# Binder mutations against Arp2/3 complex subunit 5

The target was actin-related protein 2/3 complex subunit 5 from Basidiomycota.

Target sequence: MSDYAFRKIDIDALDEDVLLPSDLYDPDPRGPDGVLEDAKRRSADVRGLVSRGDVAGALSTILTDPPYGDGVDEAKSLTTSSLLLILNSTRSADIPTMIKNLDQVQQDRLMAYLYKGMAVLAQGGEVSGSVLLTWHEKLTEVAGVGCIVRVMTDRKTL

Starting minibinder: MSEEELKKLFEKIKKNPRAFTIFDMLAAFYASGLLSAEELIEVIKGKSPKLGDFAEAIAELPKEFLDAIEEIFKSFKEQ

Predicted complex (target, then binder):
């Protein structure tokens, strides 16, 4: 059965906001304040982990429950900054192993952040394009081009 | 340019992982509207100071890959 036929049935149920496609927007159960609080906690945890040399732990932490959607720009900024710190703090030789320890969802999230890091670079932000290139190259090598396709078609915005 | 010529350029770029990564990231700039095809061509040709050390990485590619990437973005500009 196609997804189109299923969505037609949902539309015929006709109850307010249920007319929106379910895959277009899912409210975060944390709420905007909870999302920001979690981002602040993860940012602090990441800084501690990186300072102790545990960049793999930091990466796993920051790729968990990232801030999606509208109204959480501060949380998004904190998370992006923490992610870039991890990328800059990782030895080039360690990158493939760190990527292989991530599951597919985390790998896709990492790729999305690499594109976001590039946007920061294009807007004049202080980020290393060469670091982003190295991570993108190694991630594509491990995860395959399917990772890029999934990220490019994902409706959620980090 | 013909679809066959464009496909040959893509296949060439895919053989070099660094060139592929650079092309993919430049294409993302174009698709997101952050940089125009014209601006990207200027970066590829080394005529723009934009993108910091990313532009330096572009300049290190062998000329055949730079030429291939440039031709693709010229094709985008004409559409």
């Amino acid at each position: 059965m196609s997804d189109y036929a299923f969505r037609k049935i949902d539309i015929d149920a006709l109850d307010e906001d249920v007319l929106l496609p379910s895959d277009l927007y899912d409210p975060d159960p944390r709420g905007p304040d909870g999302v920001l609080e979690d981002a602040k906690r993860r940012s602090a945890d990441v800084r501690g982990l990186v300072s102790r040399g545990d960049v793999a732990g930091a990466l796993s932490t920051i790729l968990t429950d990232p801030p999606y959607g509208d109204g959480v720009d501060e949380a998004k900024s904190l998370t992006t900054s923490s992610l870039l710190l991890i990328l800059n703090s990782t030895r080039s030789a360690d990158i493939p192993t760190m990527i292989k320890n991530l599951d597919q969802v985390q790998q896709d999230r990492l790729m999305a952040y690499l594109y976001k890091g590039m946007a920061v670079l294009a807007q004049g932000g202080e980020v290393s394009g060469s670091v982003l290139l190295t991570w993108h190259e190694k991630l594509t090598e491990v995860a395959g081009v399917g990772c890029i396709v999934r990220v490019m078609t994902d409706r959620k915005t980090l | 340019m013909s679809e066959e010529e464009l496909k040959k350029l893509f296949e060439k770029i895919k053989k070099n992982p660094r060139a592929f990564t650079i092309f993919d990231m430049l294409a993302a700039f174009y698709a997101s509207g952050l940089l125009s095809a014209e601006e990207l061509i200027e970066v590829i040709k080394g005529k723009s100071p934009k993108l910091g050390d990313f532009a330096e990485a572009i300049a290190e590619l062998p000329k055949e890959f730079l030429d291939a990437i440039e031709e693709i973005f010229k094709s985008f500009k004409e559409q």

All structures and binding outcomes here came from computation rather than experiment.

## Binder helix 2 and the following loop

The first variant was Pro17Met/Thr21Met/Ile22Tyr. In the starting binder, Pro17 touched target Glu137, Thr21 lay against target Leu133, His136 and Glu137, and Ile22 also met Leu133. Computed binding went down sharply. The binder docked differently, and none of the new residues held a contact. The larger side chains may have crowded the target helix, though no single mutation could be blamed.

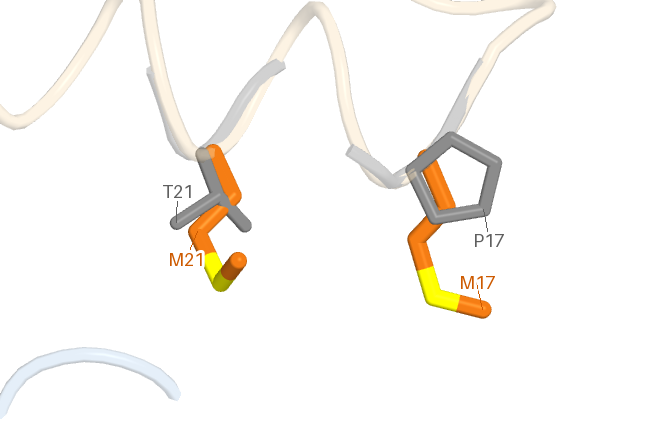
Thr21Met and Pro17Met, with the old binder overlaid on the new pose, old side chains in gray and new ones in orange; no target residue (blue in these close-ups) is near enough to draw. Dashes in these pictures mark polar contacts in a single prediction; the description keeps to bonds found in a majority of the models.

Leu34Asn changed a loop residue that rested on target Ala119 and Ala122. It was predicted to be beneficial, and the variant became the working design. Asn34 kept the Ala122 contact and hydrogen-bonded to target Gln123, a bond that leucine's side chain cannot form and the likely source of the gain. Elsewhere, binder Asp24 settled against target Tyr115, while binder Phe54 left target Met118.

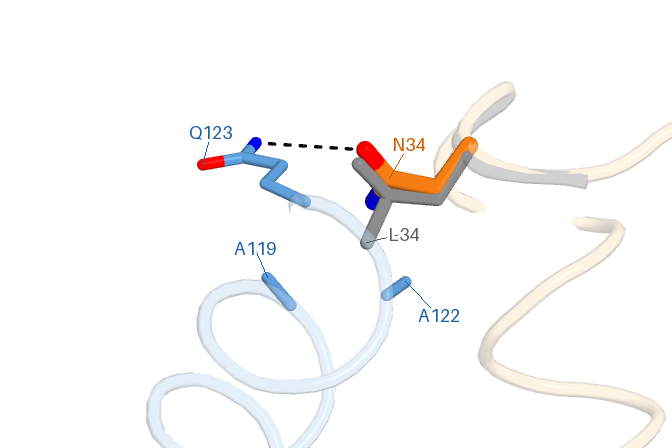
Leu34Asn near target Ala119, Ala122 and Gln123, with the old binder overlaid on the new pose.

Asp24Ala removed a side chain that formed a salt bridge with target Arg7, hydrogen-bonded to target Tyr115 and His136, and touched target Ile148. The variant was expected to be a much weaker binder. Alanine only grazed the site, the binder shifted, and its Asn34 lost target Gln123. A methyl group was probably too small to fill this partly polar space.

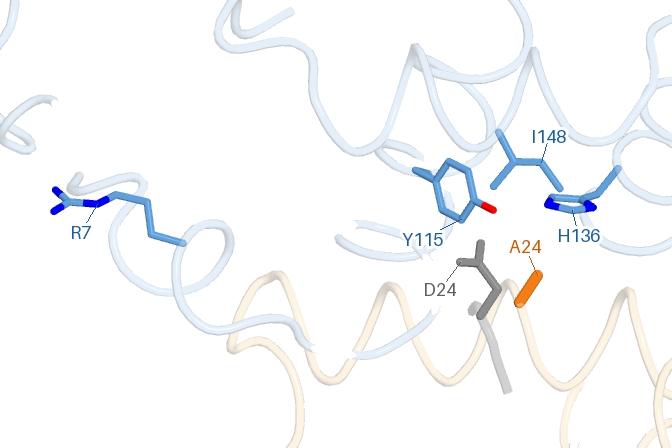
Asp24Ala with target Arg7, Tyr115, His136 and Ile148.

Asn34Trp replaced the binder's link to target Ala122 and Gln123. This was predicted to be strongly deleterious. No reliable binding arrangement emerged, perhaps because the bulky indole could not fit where the small amide had.

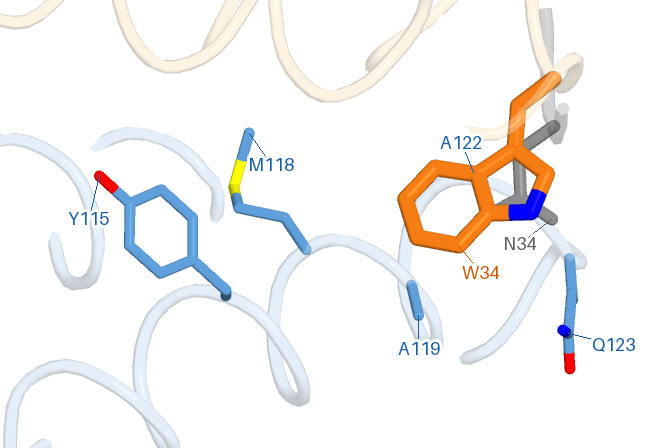
Asn34Trp with target Tyr115, Met118, Ala119, Ala122 and Gln123.

Ile22Phe/Asp24His/Phe54Ile altered the polar network of Asp24, together with Ile22 and Phe54, which both touched target Leu133. Phe54 also covered target Gly129. The combination was expected to reduce affinity greatly. The modelled complex was too uncertain to reveal which change mattered.

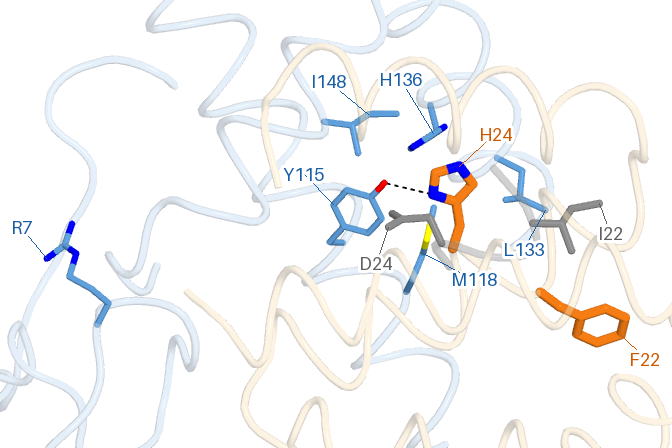
Asp24His and Ile22Phe with target Arg7, Tyr115, Met118, Leu133, His136 and Ile148.

## Binder helix 4 and the preceding loop

Phe54Gln swapped the ring lying over target Gly129 and Leu133 for an amide. Computed binding fell. The binder took up a different position, with Gln54 making no lasting contact. Glycine leaves a flat surface beside the leucine, which probably suited a nonpolar side chain better.

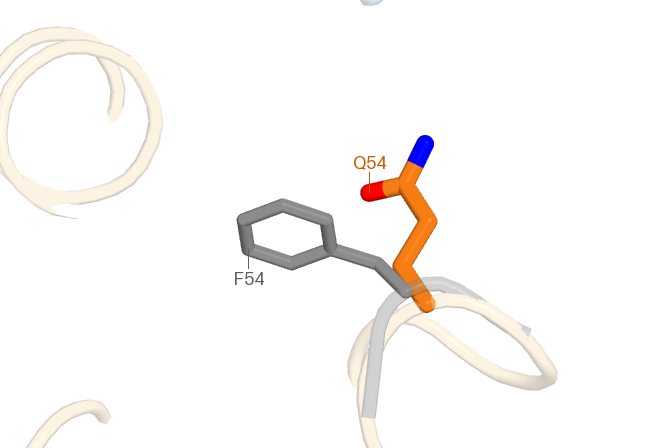
Phe54Gln, with the old binder overlaid on the new pose and no target residue near enough to draw.

Leu51Asp put a charge on the loop residue that met target Leu121 and Ala122. A large drop in affinity was predicted. Asp51 found no steady partner, and the displaced binder lost its hydrogen bonds from Asn34 to target Gln123 and from Asp53 to the backbone of target Gly129. Shedding water from a carboxylate is costly, and this hydrophobic patch likely offered nothing in return.

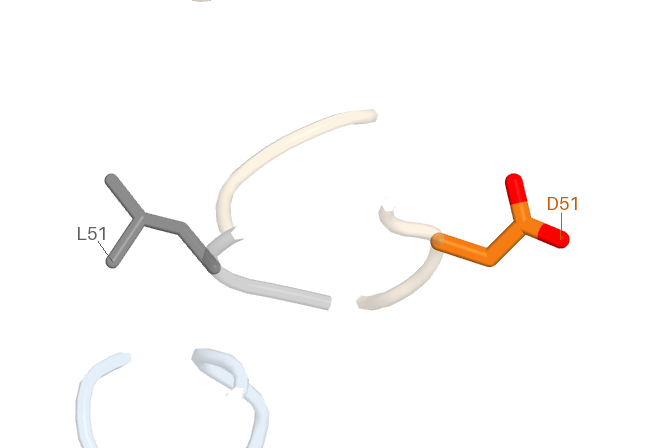
Leu51Asp, with the old binder overlaid on the new pose and no target residue near enough to draw.

## Along binder helix 2 and its flanks

In Met25Val/Ala31His/Phe76Met, the original Met25 nestled among target Met118, Leu132, Leu133 and His136, while Ala31 and Phe76 touched target Tyr4 and Phe6, respectively. The variant was expected to be a far weaker binder. The binder moved, and all the substituted positions lost touch with the target. Valine may have lacked methionine's reach, but its effect was not isolated.

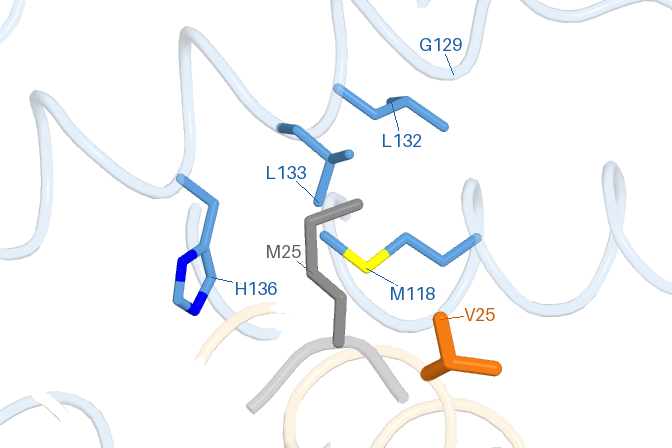
Met25Val with target Met118, Gly129, Leu132, Leu133 and His136.

Next came Arg18Tyr/Ala31Asp/Asn34Ala. Arg18 had touched target Leu133 and formed a salt bridge with target Glu137, Ala31 had met target Tyr4, and Asn34 had engaged target Ala122 and Gln123. Computed binding dropped steeply, and the binder could not be placed with confidence. Removing polar links at both ends of the helix was a plausible cause, as was the new charge at position 31.

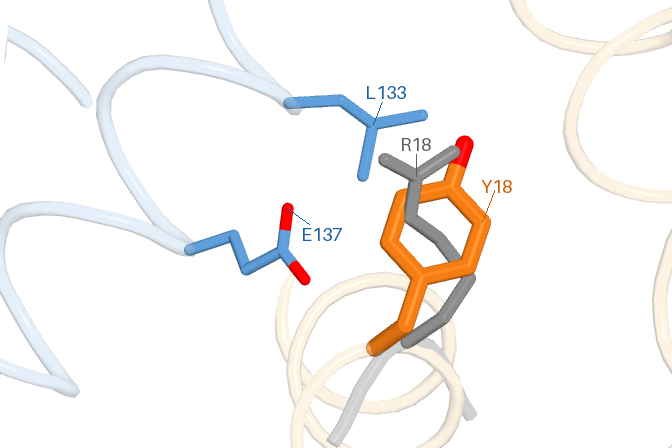
Arg18Tyr with target Leu133 and Glu137.

Asn34Val placed a branched, nonpolar residue at the contact with target Ala122 and Gln123. It was predicted to be highly deleterious. The binder shifted, and valine merely brushed Ala122. With leucine and tryptophan also faring worse than asparagine, the site appeared to prefer a compact hydrogen-bonding group.

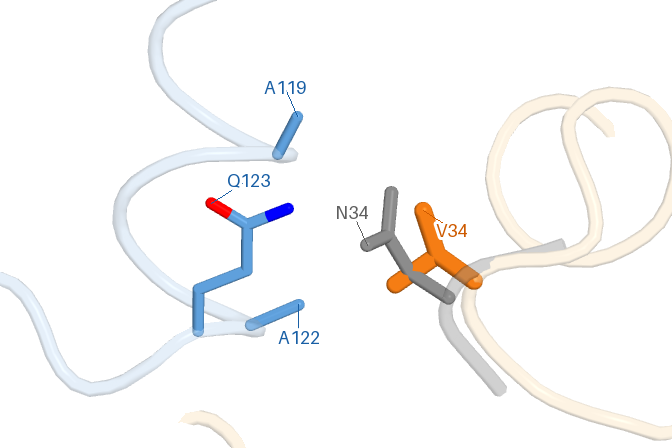
Asn34Val with target Ala119, Ala122 and Gln123.

Asp24His, now on its own, changed the residue held among target Arg7, Tyr115, His136 and Ile148. It was expected to reduce affinity severely. No dependable complex was modelled. Histidine can hydrogen-bond, but its ring may have been too large here, and this mutation could by itself have explained the earlier result with Ile22Phe/Asp24His/Phe54Ile.

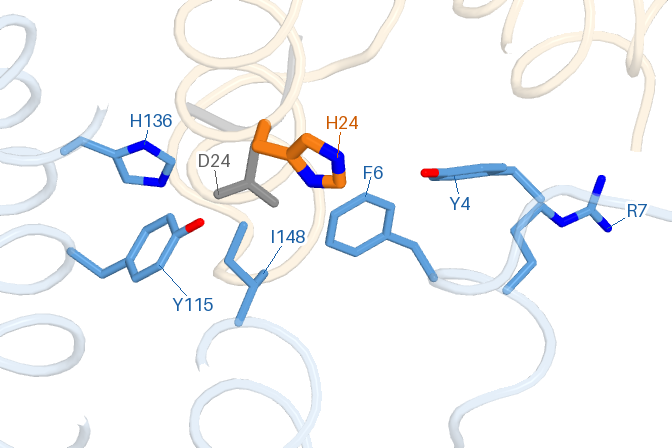
Asp24His with target Tyr4, Phe6, Arg7, Tyr115, His136 and Ile148.

Leu6Ile/Asp24Ser/Phe76Leu changed the same aspartate, along with Leu6, which had no steady target contact, and Phe76, which touched target Phe6. This variant was expected to be a much weaker binder, and its placement was uncertain. Serine may have been too short, like alanine, although the accompanying mutations could have contributed.

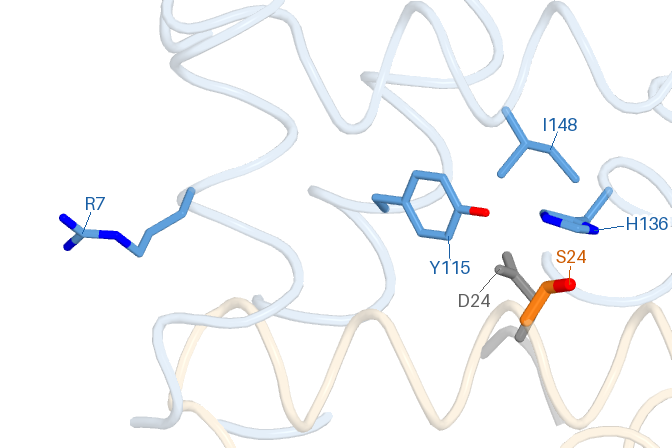
Asp24Ser with target Arg7, Tyr115, His136 and Ile148.

Thr21Ser removed a methyl group from the residue facing target Leu133, His136 and Glu137. Computed binding went up, and the mutation joined Asn34 in the working design. Ser21 gave up Leu133 but stayed against His136 and Glu137, gaining a hydrogen bond to the histidine. Without the methyl, the hydroxyl was probably freer to turn toward that partner.

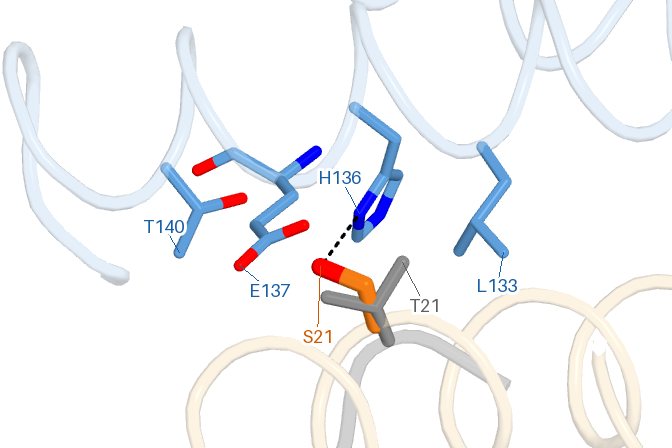
Thr21Ser with target Leu133, His136, Glu137 and Thr140.

## Around target Met118 and Gly129

Phe54Leu exchanged the aromatic residue on target Gly129 and Leu133 for an aliphatic one. It was predicted to be neutral, so Phe54 stayed. With the binder shifted, leucine kept both contacts and also reached target Leu121. Set beside the glutamine result, this suggested that hydrophobic bulk mattered more than aromaticity.

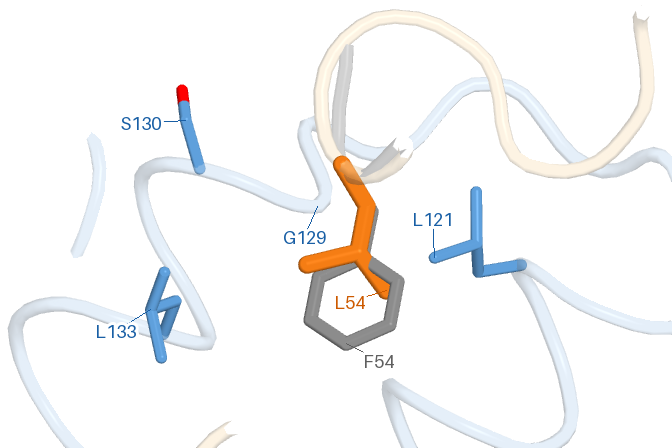
Phe54Leu with target Leu121, Gly129, Ser130 and Leu133.

Lys12Glu/Ala27Val/Phe29Leu combined changes at Lys12, which had no lasting target contact, Ala27, which touched target Phe6, and Phe29, which lay on target Met118 and Ala122. The set was expected to enhance affinity, and all three mutations entered the working design. Glu12 and Val27 made no steady contacts, and Leu29 kept only Met118. As the binder shifted, its Leu35 reached target Ala122, its Asn34 moved from Ala122 to target Ala119, and its Phe54 regained Met118. The smaller Leu29 may have let its neighbors settle, but no mutation could be credited individually.

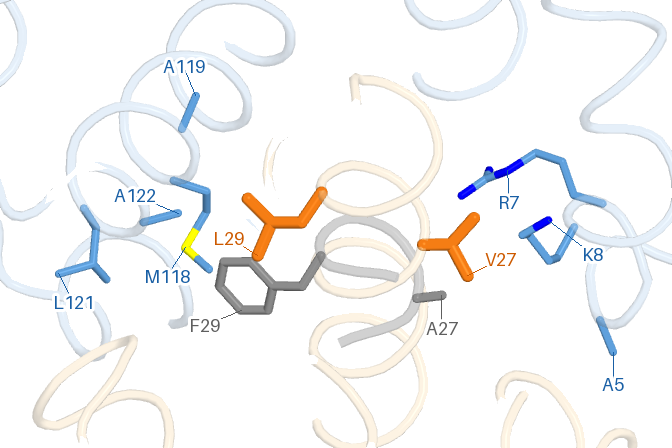
Phe29Leu and Ala27Val with target Ala5, Arg7, Lys8, Met118, Ala119, Leu121 and Ala122.

## Facing target His136, Glu137 and Leu121

Asp24Asn removed the charge from a residue that now hydrogen-bonded to target Tyr115 and His136 and touched target Ile148, without the earlier salt bridge. Computed binding was essentially unchanged, and Asp24 was retained. Asparagine held only the Ile148 contact, so the contacts did not explain the tie. Its close match to aspartate in size and shape may have been what alanine and histidine lacked.

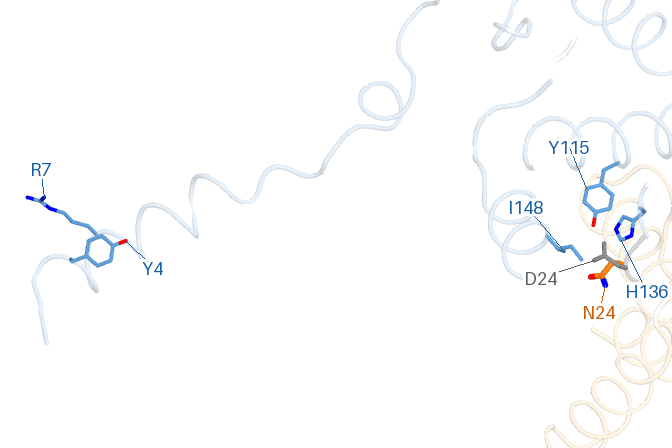
Asp24Asn with target Tyr4, Arg7, Tyr115, His136 and Ile148.

Arg18His replaced the residue that leaned on target Leu133 and paired with the charge of target Glu137. The change was predicted to be neutral and was not adopted. His18 touched both residues and hydrogen-bonded to Glu137, while binder Pro17 lost contact with that glutamate. A hydrogen bond apparently could stand in for the salt bridge.

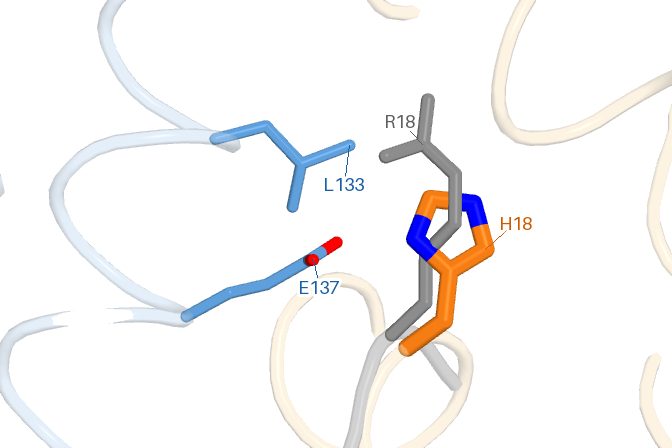
Arg18His with target Leu133 and Glu137.

Leu51Ala shortened the side chain covering target Leu121 and Ala122. The variant was expected to be a weaker binder. Alanine scarcely reached Leu121, the binder shifted, and its Leu35 lost target Ala122. Together with the aspartate result, this suggested that the position needed both length and nonpolar character.

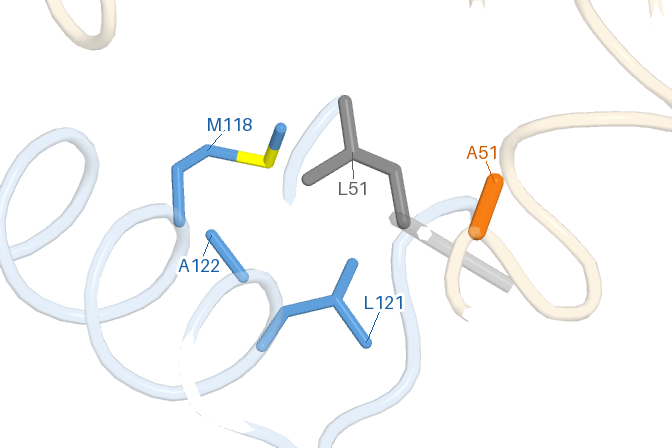
Leu51Ala with target Met118, Leu121 and Ala122.

## The whole interface

The best design carried Lys12Glu/Thr21Ser/Ala27Val/Phe29Leu/Leu34Asn. It had a confidently modelled interface and was expected to be a far stronger binder than the starting design.

Final minibinder: MSEEELKKLFEEIKKNPRAFSIFDMLVALYASGNLSAEELIEVIKGKSPKLGDFAEAIAELPKEFLDAIEEIFKSFKEQ

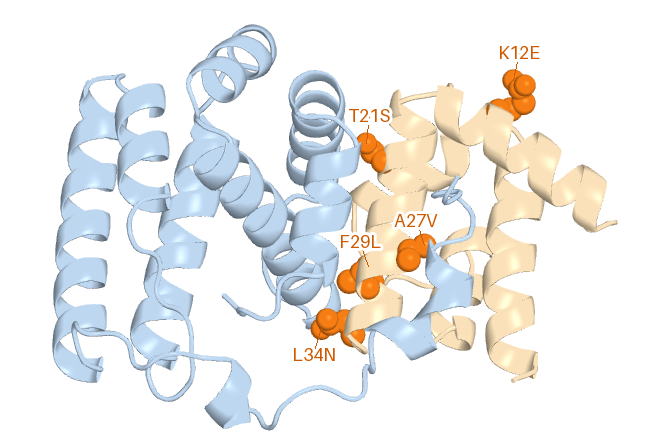
The final complex, with the target in pale blue, the binder in pale orange and side chains that differ from the start as orange spheres.

The predictions favored a binder that covered the target's hydrophobic surface from Met118 to Leu133 with sizable nonpolar side chains. These included leucine at binder position 51 and phenylalanine or leucine at 54. Binder Met25 and Leu29 also lay on this surface, although neither position was varied alone. Binder Phe20, against target Thr140, Val145 and Ile148, and binder Asp53, hydrogen-bonded to target Ser128 through Ser130, supported the interface but were never mutated.

Around that surface, the predictions favored well-fitted polar residues on the binder: serine at 21 for target His136, asparagine at 34 for target Gln123, arginine or histidine at 18 for target Glu137, and aspartate or asparagine at 24, near target Tyr115 and Ile148. They argued against side chains much smaller or bulkier than aspartate at binder position 24, nonpolar ones at 34, short or charged ones at 51, and a polar one at 54.